# Redesigning a minibinder for a bacterial cytochrome c

Our target was a bacterial cytochrome c: MKKTTSLLLAAMVAGSVFTTSAMADAKKGQKYYLKKLKVCKKDGLKNGAVFATKHSRQEWAGIKDAGTLQDEWKSICSHGVKKINKMKEKDINNLYDFVWKYASDGEVPSCG

We began with this 68-residue binder: SSPMTKTIIAILEAIDTALVAEIVRLAGGSPNPDDDDDDDDDDKKDAKVPDTLYDMVMAVQLALLALQ

Here is the predicted structure of the unmutated complex.
């Protein structure tokens, strides 16, 4: 059997298992964006990845620590202000997990 | 900037739109950007949407970001 092909397949399966566990935490944030922040397309945000990559993980964490997550999200998505103002604490935590996971340095490996 | 890159972007944008619409349809929502009535229903219907579909959406969206 071709070992290199099997290794590639095994890596995808192993990655799916770990990604599934980690993605469960960020999945609710992704679902929130897809369902509630669709209006952000009116601000030129083509998708949630663009929204999440507006900051690095460190920047998002700093915004969260400052308590200004909703203010920053409203700045990024001005058409979503009504939805963002209505967010419950669980929605804020879920969306934060999503933007942190897929921040500008989150999904793509850092080199350097 | 290359014609091939612009074509790939257009294909990925079409795939993104289709995947998001399917996720929203399976979860019982509307693809309409003005729909905002789903405060607590997502937990009841999220089990019907495969996790791999969300993974594919993120992969497509990240690829679009990298190409632009």
């Amino acid at each position: 059997m071709k070992k290199t092909t099997s290794l590639l397949l095994a890596a995808m399966v192993a990655g799916s298992v770990f990604t599934t566990s980690a993605m469960a935490d960020a999945k609710k944030g992704q679902k929130y964006y897809l369902k509630k922040l669709k209006v952000c397309k009116k601000d030129g945000l083509k998708n949630g990845a663009v929204f999440a990559t507006k900051h690095s993980r460190q920047e998002w964490a700093g915004i969260k620590d400052a308590g200004t997550l909703q203010d920053e999200w409203k700045s990024i998505c001005s058409h979503g202000v009504k939805k963002i103002n209505k967010m419950k604490e669980k929605d804020i935590n879920n969306l934060y997990d999503f933007v942190w996971k897929y921040a500008s340095d989150g999904e793509v490996p850092s080199c350097g | 900037s290359s014609p091939m890159t612009k074509t790939i972007i257009a294909i990925l944008e079409a795939i993104d739109t289709a995947l998001v619409a399917e996720i929203v349809r399976l979860a019982g929502g509307s693809p309409n950007p003005d729909d905002d009535d789903d405060d607590d229903d997502d937990d009841k219907k999220d089990a019907k949407v495969p996790d791999t579909l969300y993974d594919m959406v993120m992969a497509v969206q990240l690829a679009l970001l990298a190409l632009q």

The site was mostly helical and rich in lysines, with hydrophobic surface at target Leu34, Phe98 and Tyr102. The binder met it with three helices and an acidic loop. Every structure and binding outcome here was computed, not measured. A script chose the changes, each time altering the best binder so far, which we called the reference.

## Design 1

We started with p.Pro33Asp, p.Asp51Trp and p.Tyr54His. The proline had rested on target Lys38, the aspartate had grazed Lys27, and the tyrosine had covered Gln30, Lys31 and Leu34. Predicted association was disfavored relative to the reference. No reliable pose emerged to explain why.

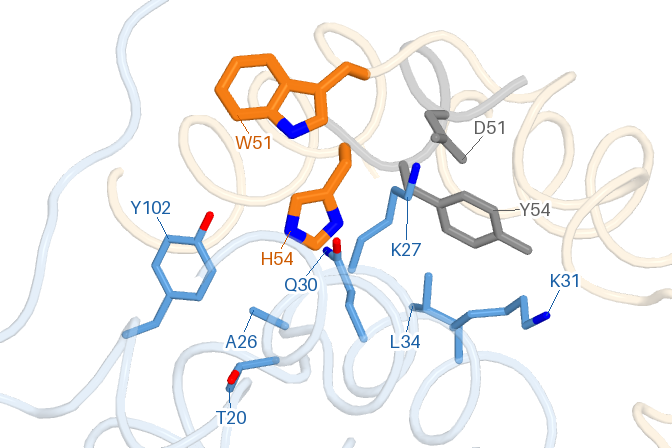
Binder p.Tyr54His and p.Asp51Trp near target Lys27, Gln30 and Lys31, with old side chains gray, new ones orange and target residues blue. Dashes in these pictures mark polar contacts in a single prediction; the description keeps to bonds found in a majority of the models.

## Design 2

Next came p.Val20Ile, p.Asp38Val, p.Met58Arg and p.Leu64Ala. The methionine had lain against target Gln30, Phe98 and Tyr102, and the valine against Leu34; the others made glancing contacts. Predicted affinity declined. The pose was uncertain, but a charged arginine may have suited the aromatic patch poorly.

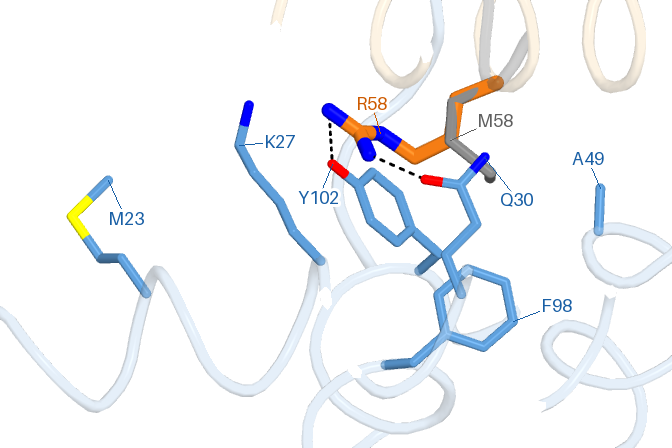
Binder p.Met58Arg near target Gln30, Phe98 and Tyr102.

## Design 3

Among p.Pro31Gly, p.Tyr54Val and p.Gln68Ser, only the tyrosine had substantial contacts, with target Gln30, Lys31 and Leu34. The modelled interaction was roughly preserved, and the reference stayed. Valine met target Lys27, Gln30 and Lys31, suggesting the ring was dispensable.

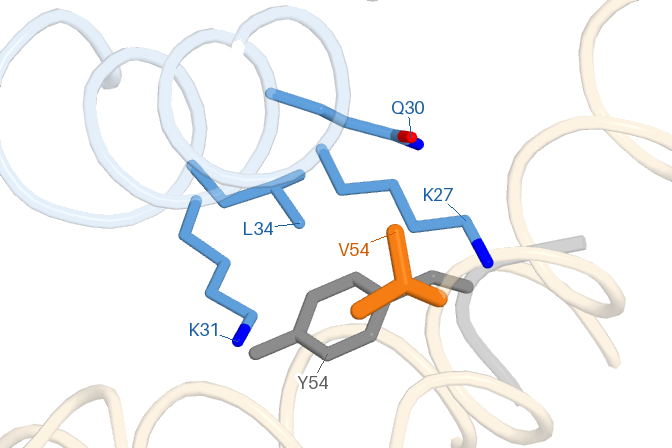
Binder p.Tyr54Val near target Lys27, Gln30, Lys31 and Leu34.

## Design 4

This design combined p.Ile23Met, p.Asp46Met and p.Asp55Leu. Binder Ile23 had touched target Leu34, and binder Asp46 had formed salt bridges with target Lys31 and Lys35. Afterward, predicted affinity was far lower. No dependable pose remained, though losing those charge pairs was a plausible cause.

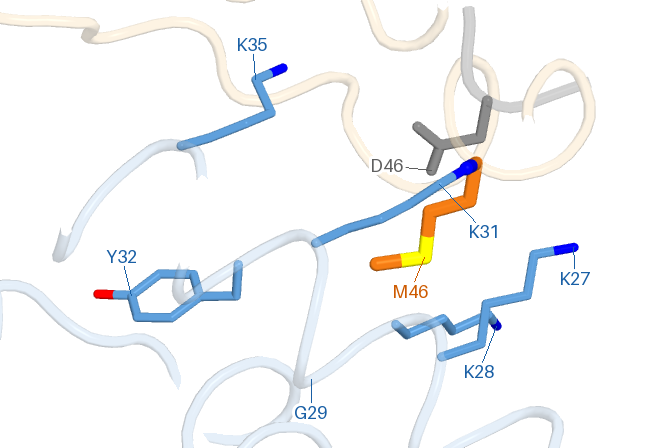
Binder p.Asp46Met near target Lys31 and Lys35.

## Design 5

Then came p.Val24Leu and p.Asp55Ala. The valine had just reached target Leu34; the aspartate had no stable partner. Predicted association was favored, making this the reference. Leucine settled against target Leu34 and Lys35, so its extra reach perhaps outweighed salt bridges lost elsewhere.

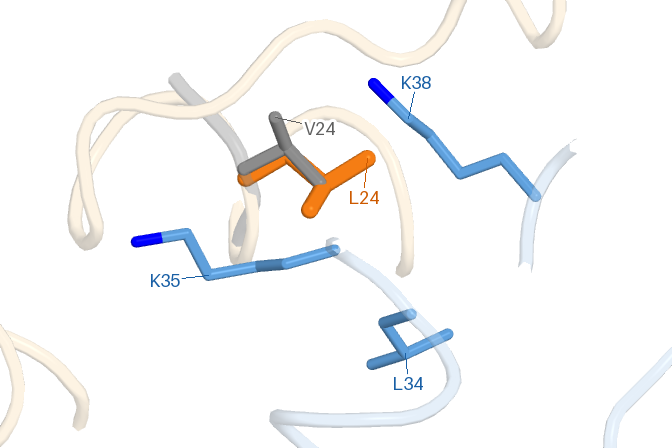
Binder p.Val24Leu near target Leu34 and Lys35.

## Design 6

With p.Val20His and p.Asp34Trp, the old residues had touched target Leu34 and paired with Lys42, respectively. Computed affinity declined. Tryptophan lay against target Leu34, Lys35 and Lys38, but the pose shifted. The salt bridge and the packing by binder Ile23 and Leu24 disappeared, probably a poor trade.

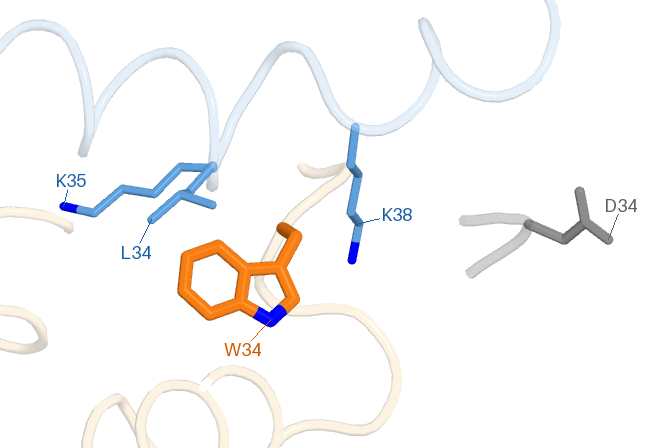
Binder p.Asp34Trp near target Leu34, Lys35 and Lys38, with the old binder superimposed on the new pose.

## Design 7

Here we had p.Val20Ile, p.Ser30Asn and p.Tyr54Val. The valine had touched target Leu34, the serine had a backbone hydrogen bond to Lys38, and the tyrosine had covered Lys27, Gln30 and Lys31. The modelled interaction was weakened. Isoleucine kept its contact and the new valine kept some, but asparagine made none, possibly loosening the loop.

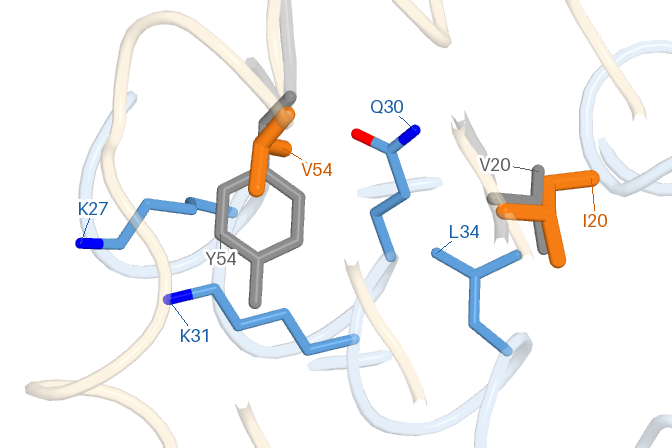
Binder p.Tyr54Val and p.Val20Ile near target Lys27, Gln30 and Leu34.

## Design 8

The changes were p.Glu13Asp, p.Asp51Asn, p.Tyr54Asn and p.Gln61Val. The aspartate and tyrosine had both engaged target Lys27, while the glutamine had touched Asn47 and hydrogen-bonded to Ala49's backbone. Expected affinity was much lower. The pose was unresolved, but valine's inability to make that bond may have contributed.

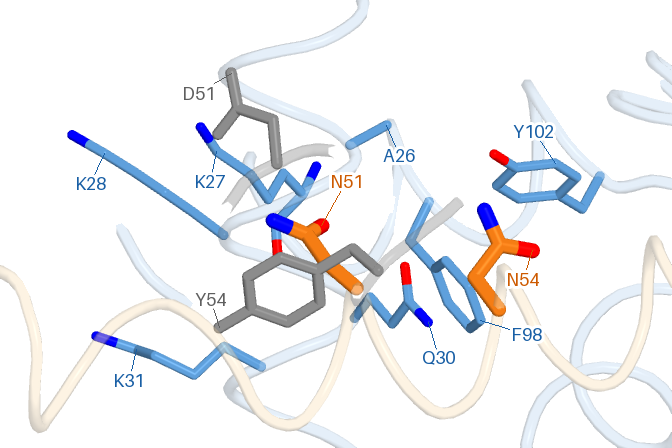
Binder p.Tyr54Asn and p.Asp51Asn, superimposed on the earlier pose, near target Lys27, Gln30 and Lys31.

## Design 9

Next were p.Ser2Asn, p.Asp16His, p.Ala55Asp and p.Gln61Glu. Only the glutamine had firm contacts, with target Asn47 and Ala49. Predicted association was favored, and this became the reference. Glutamate kept both contacts, and the restored aspartate paired with target Lys27. Better charge matching may have compensated as the binder's first helix lost its packing on target Leu34.

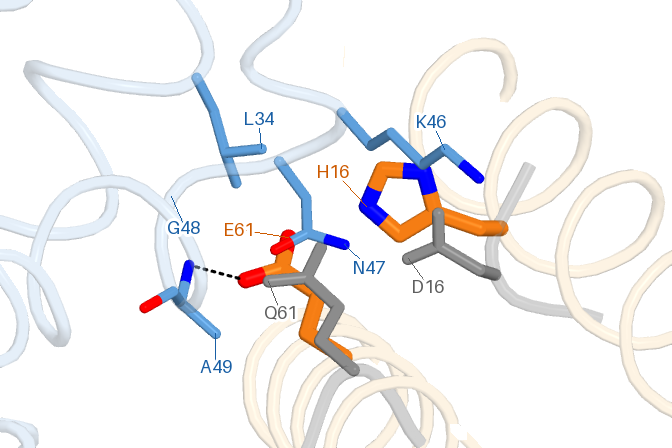
Binder p.Gln61Glu and p.Asp16His near target Lys46, Asn47 and Ala49.

## Design 10

We then saw p.Ser30Gln, p.Asp39Ser and p.Glu61Asp. The loop residues had brushed target Lys38 and Lys36; the glutamate had held Asn47 and Ala49. Predicted affinity declined. Both loop contacts vanished, and the new aspartate missed the bond to target Ala49, probably because it was too short.

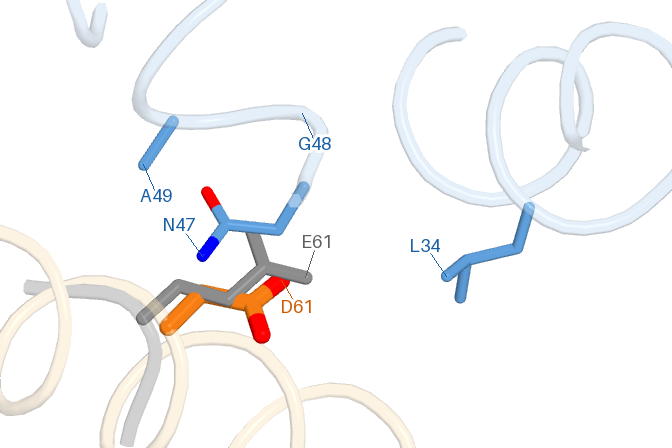
Binder p.Glu61Asp near target Asn47 and Ala49.

## Design 11

Before p.Asp41Leu and p.Met58Thr, the aspartate had paired with target Lys90, and the methionine had spanned Gln30, Ala49, Phe98 and Tyr102. The computed interaction was weakened. Leucine found target Tyr32 and Lys35, while threonine reached only Gln30 and Tyr102. The lost salt bridge or the thinner packing could have been responsible.

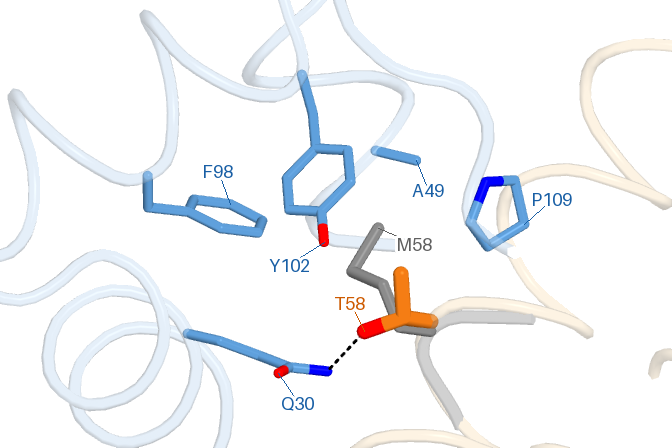
Binder p.Met58Thr near target Gln30, Phe98 and Tyr102.

## Design 12

This design carried p.Glu13Asp, p.Asp51Leu, p.Met58Gln and p.Leu62Tyr. The glutamate had paired with target Lys46, and the methionine and leucine had shared Tyr102. Predicted affinity was lower. The pose moved, that salt bridge broke, and tyrosine lay on target Val108 and Pro109. Glutamine still reached the aromatic patch, but was perhaps too polar.

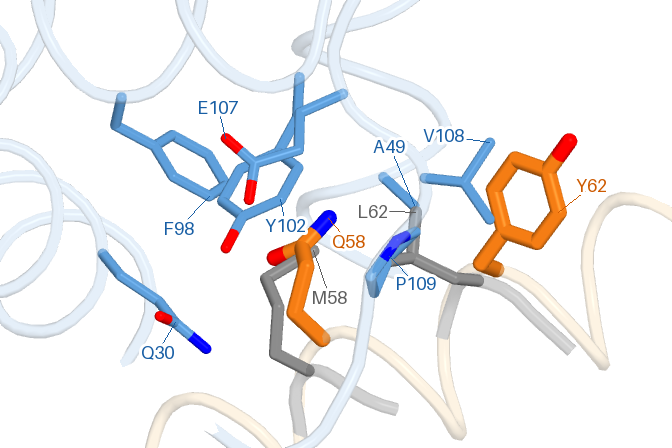
Binder p.Met58Gln and p.Leu62Tyr near target Phe98, Tyr102 and Pro109.

## Design 13

Now came p.Asp35Ala, p.Asp40Glu and p.Tyr54Ala. Neither aspartate had a steady partner; the tyrosine had covered target Gln30, Lys31 and Leu34. Modelled association was favored, giving a new reference. Binder Ala54 kept the backbone hydrogen bond to target Gln30, while binder Val20 and Ile23 regained target Leu34. Removing the ring may have made room for them.

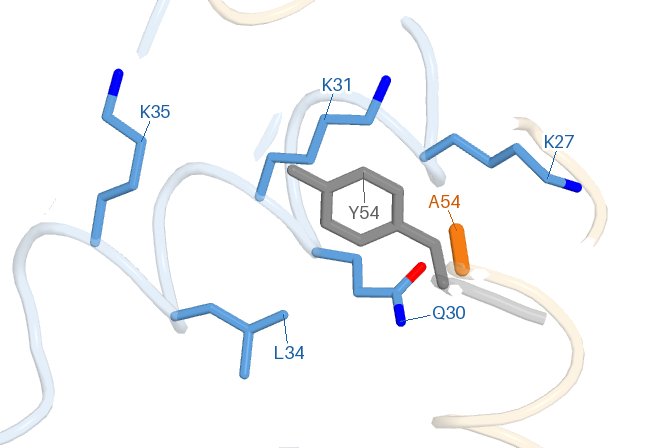
Binder p.Tyr54Ala near target Gln30, Lys31 and Leu34.

## Design 14

The next set was p.Ala27Glu, p.Gly29Asp, p.Ser30Gln and p.Asp38Glu. The alanine and serine had made backbone hydrogen bonds to target Lys35 and Lys38. Predicted affinity declined sharply. Both bonds disappeared, and although binder Glu27 paired with target Lys31, binder Asp46 lost its bridge to target Lys35. The added acid may have competed with an existing one.

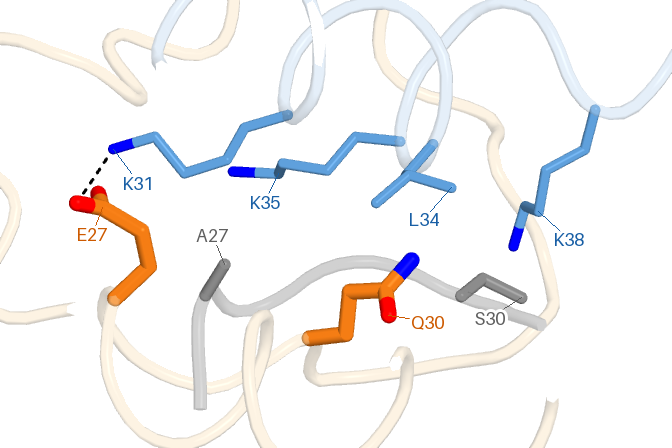
Binder p.Ala27Glu and p.Ser30Gln near target Lys31, Lys35 and Lys38.

## Design 15

Then followed p.Glu13Gln, p.Asn32Asp, p.Asp37Tyr and p.Asp38Glu. The glutamate had paired with target Lys46; the others had skimmed Lys38 or Lys36. The predicted interaction was about preserved, and the reference stood. Glutamine lost the salt bridge and no firm contact replaced it, suggesting that it contributed little.

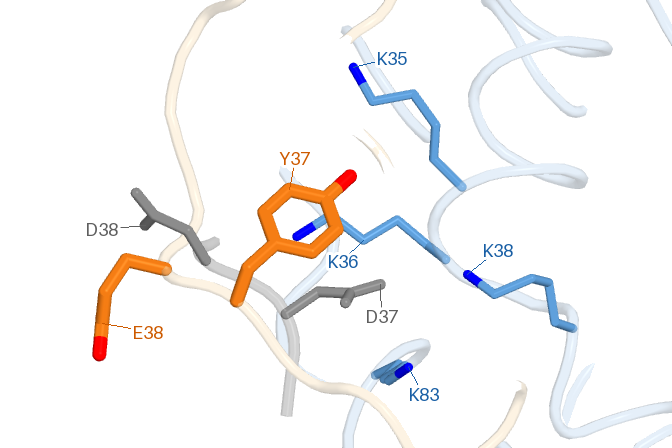
Binder p.Asp37Tyr and p.Asp38Glu near target Lys36 and Lys38.

## Design 16

With p.Pro33Trp and p.Glu61Leu, the proline had leaned on target Lys38, and the glutamate had held Asn47 and Ala49. Expected affinity was far lower. No trustworthy pose emerged; tryptophan's bulk or leucine's lack of a hydrogen-bonding side chain might have mattered.

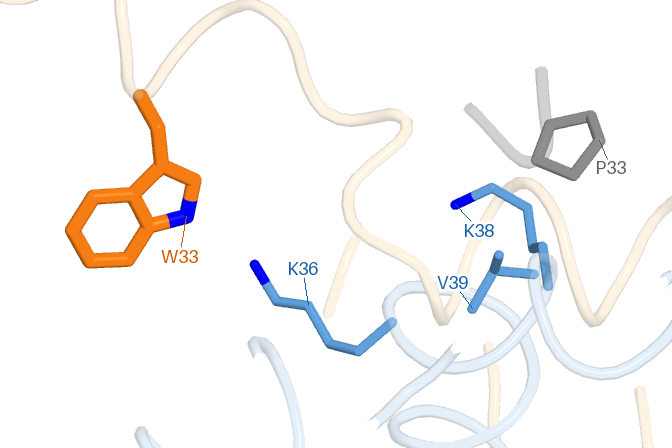
Binder p.Pro33Trp, superimposed on the earlier pose, near target Lys36, Lys38 and Val39.

## Design 17

The changes p.Ala14Arg and p.Lys48Arg replaced residues with no lasting target contact. Predicted association was favored, and both were carried forward. Neither arginine engaged the target steadily, so the contacts did not explain the gain.

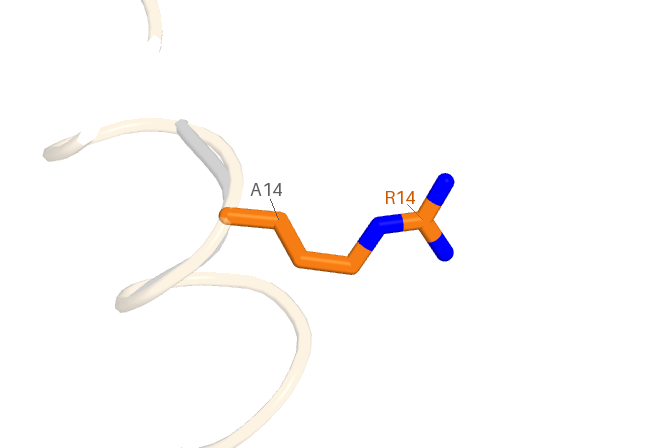
Binder p.Ala14Arg, with no target residue near enough to draw.

## Design 18

Before p.Asp38Tyr and p.Val49Gln, the aspartate had grazed target Lys36, and the valine had rested on Lys31. Computed affinity declined steeply. The pose shifted, glutamine made a backbone hydrogen bond to target Lys27, and binder Asp46 lost its bonds to target Lys31 and Lys35. Valine may have steadied this region against the lysine's hydrocarbon stem.

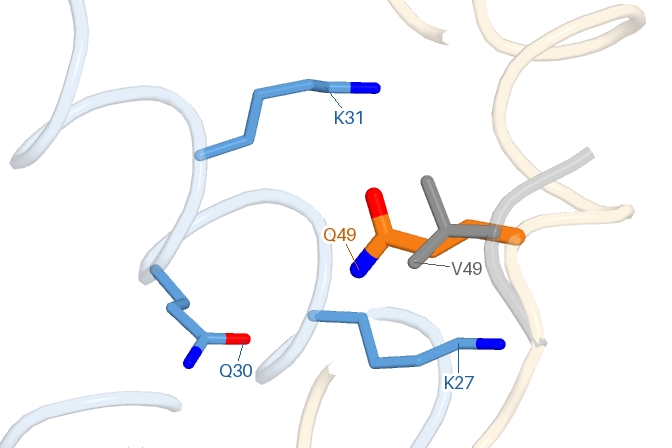
Binder p.Val49Gln near target Lys27, Gln30 and Lys31, with the old binder superimposed on the new pose.

## What the predictions favored

The best was design 17, which also inherited from designs 5, 9 and 13: SNPMTKTIIAILERIHTALVAEILRLAGGSPNPDADDDDEDDDKKDARVPDTLADMVMAVELALLALQ

Its predicted binding was far better than the start's, and its interface was modelled with confidence.

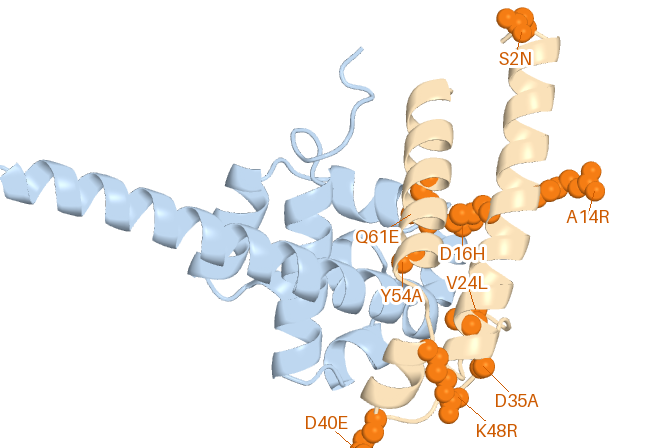
The final complex, with the target pale blue, the binder pale orange and side chains differing from the start as orange spheres.

So what did this target want? Changes always came in groups, so lessons about single positions remained inferences.

The predictions favored aliphatic side chains at binder positions 20, 23 and 24 around target Leu34, with binder Met58 and Leu62 on the aromatic patch and binder Val49 against target Lys31. Binder position 54 needed no ring, and alanine served. Position 61 suited glutamate or glutamine, long and polar enough to bond with the backbone of target Ala49. Around this packing, binder aspartates 34, 43, 46 and 55 paired with target lysines 42, 90, 35 and 27, respectively.

The predictions disfavored designs with polar replacements at binder positions 49 or 58, short or hydrophobic ones at 61, or hydrophobic ones for Asp34 or Asp46. Even against so many lysines, extra acids were no general remedy. Where the binder's first helix turned into the loop, the predictions favored keeping Ala27, Ser30 and Pro33, compact residues that lay close against the target.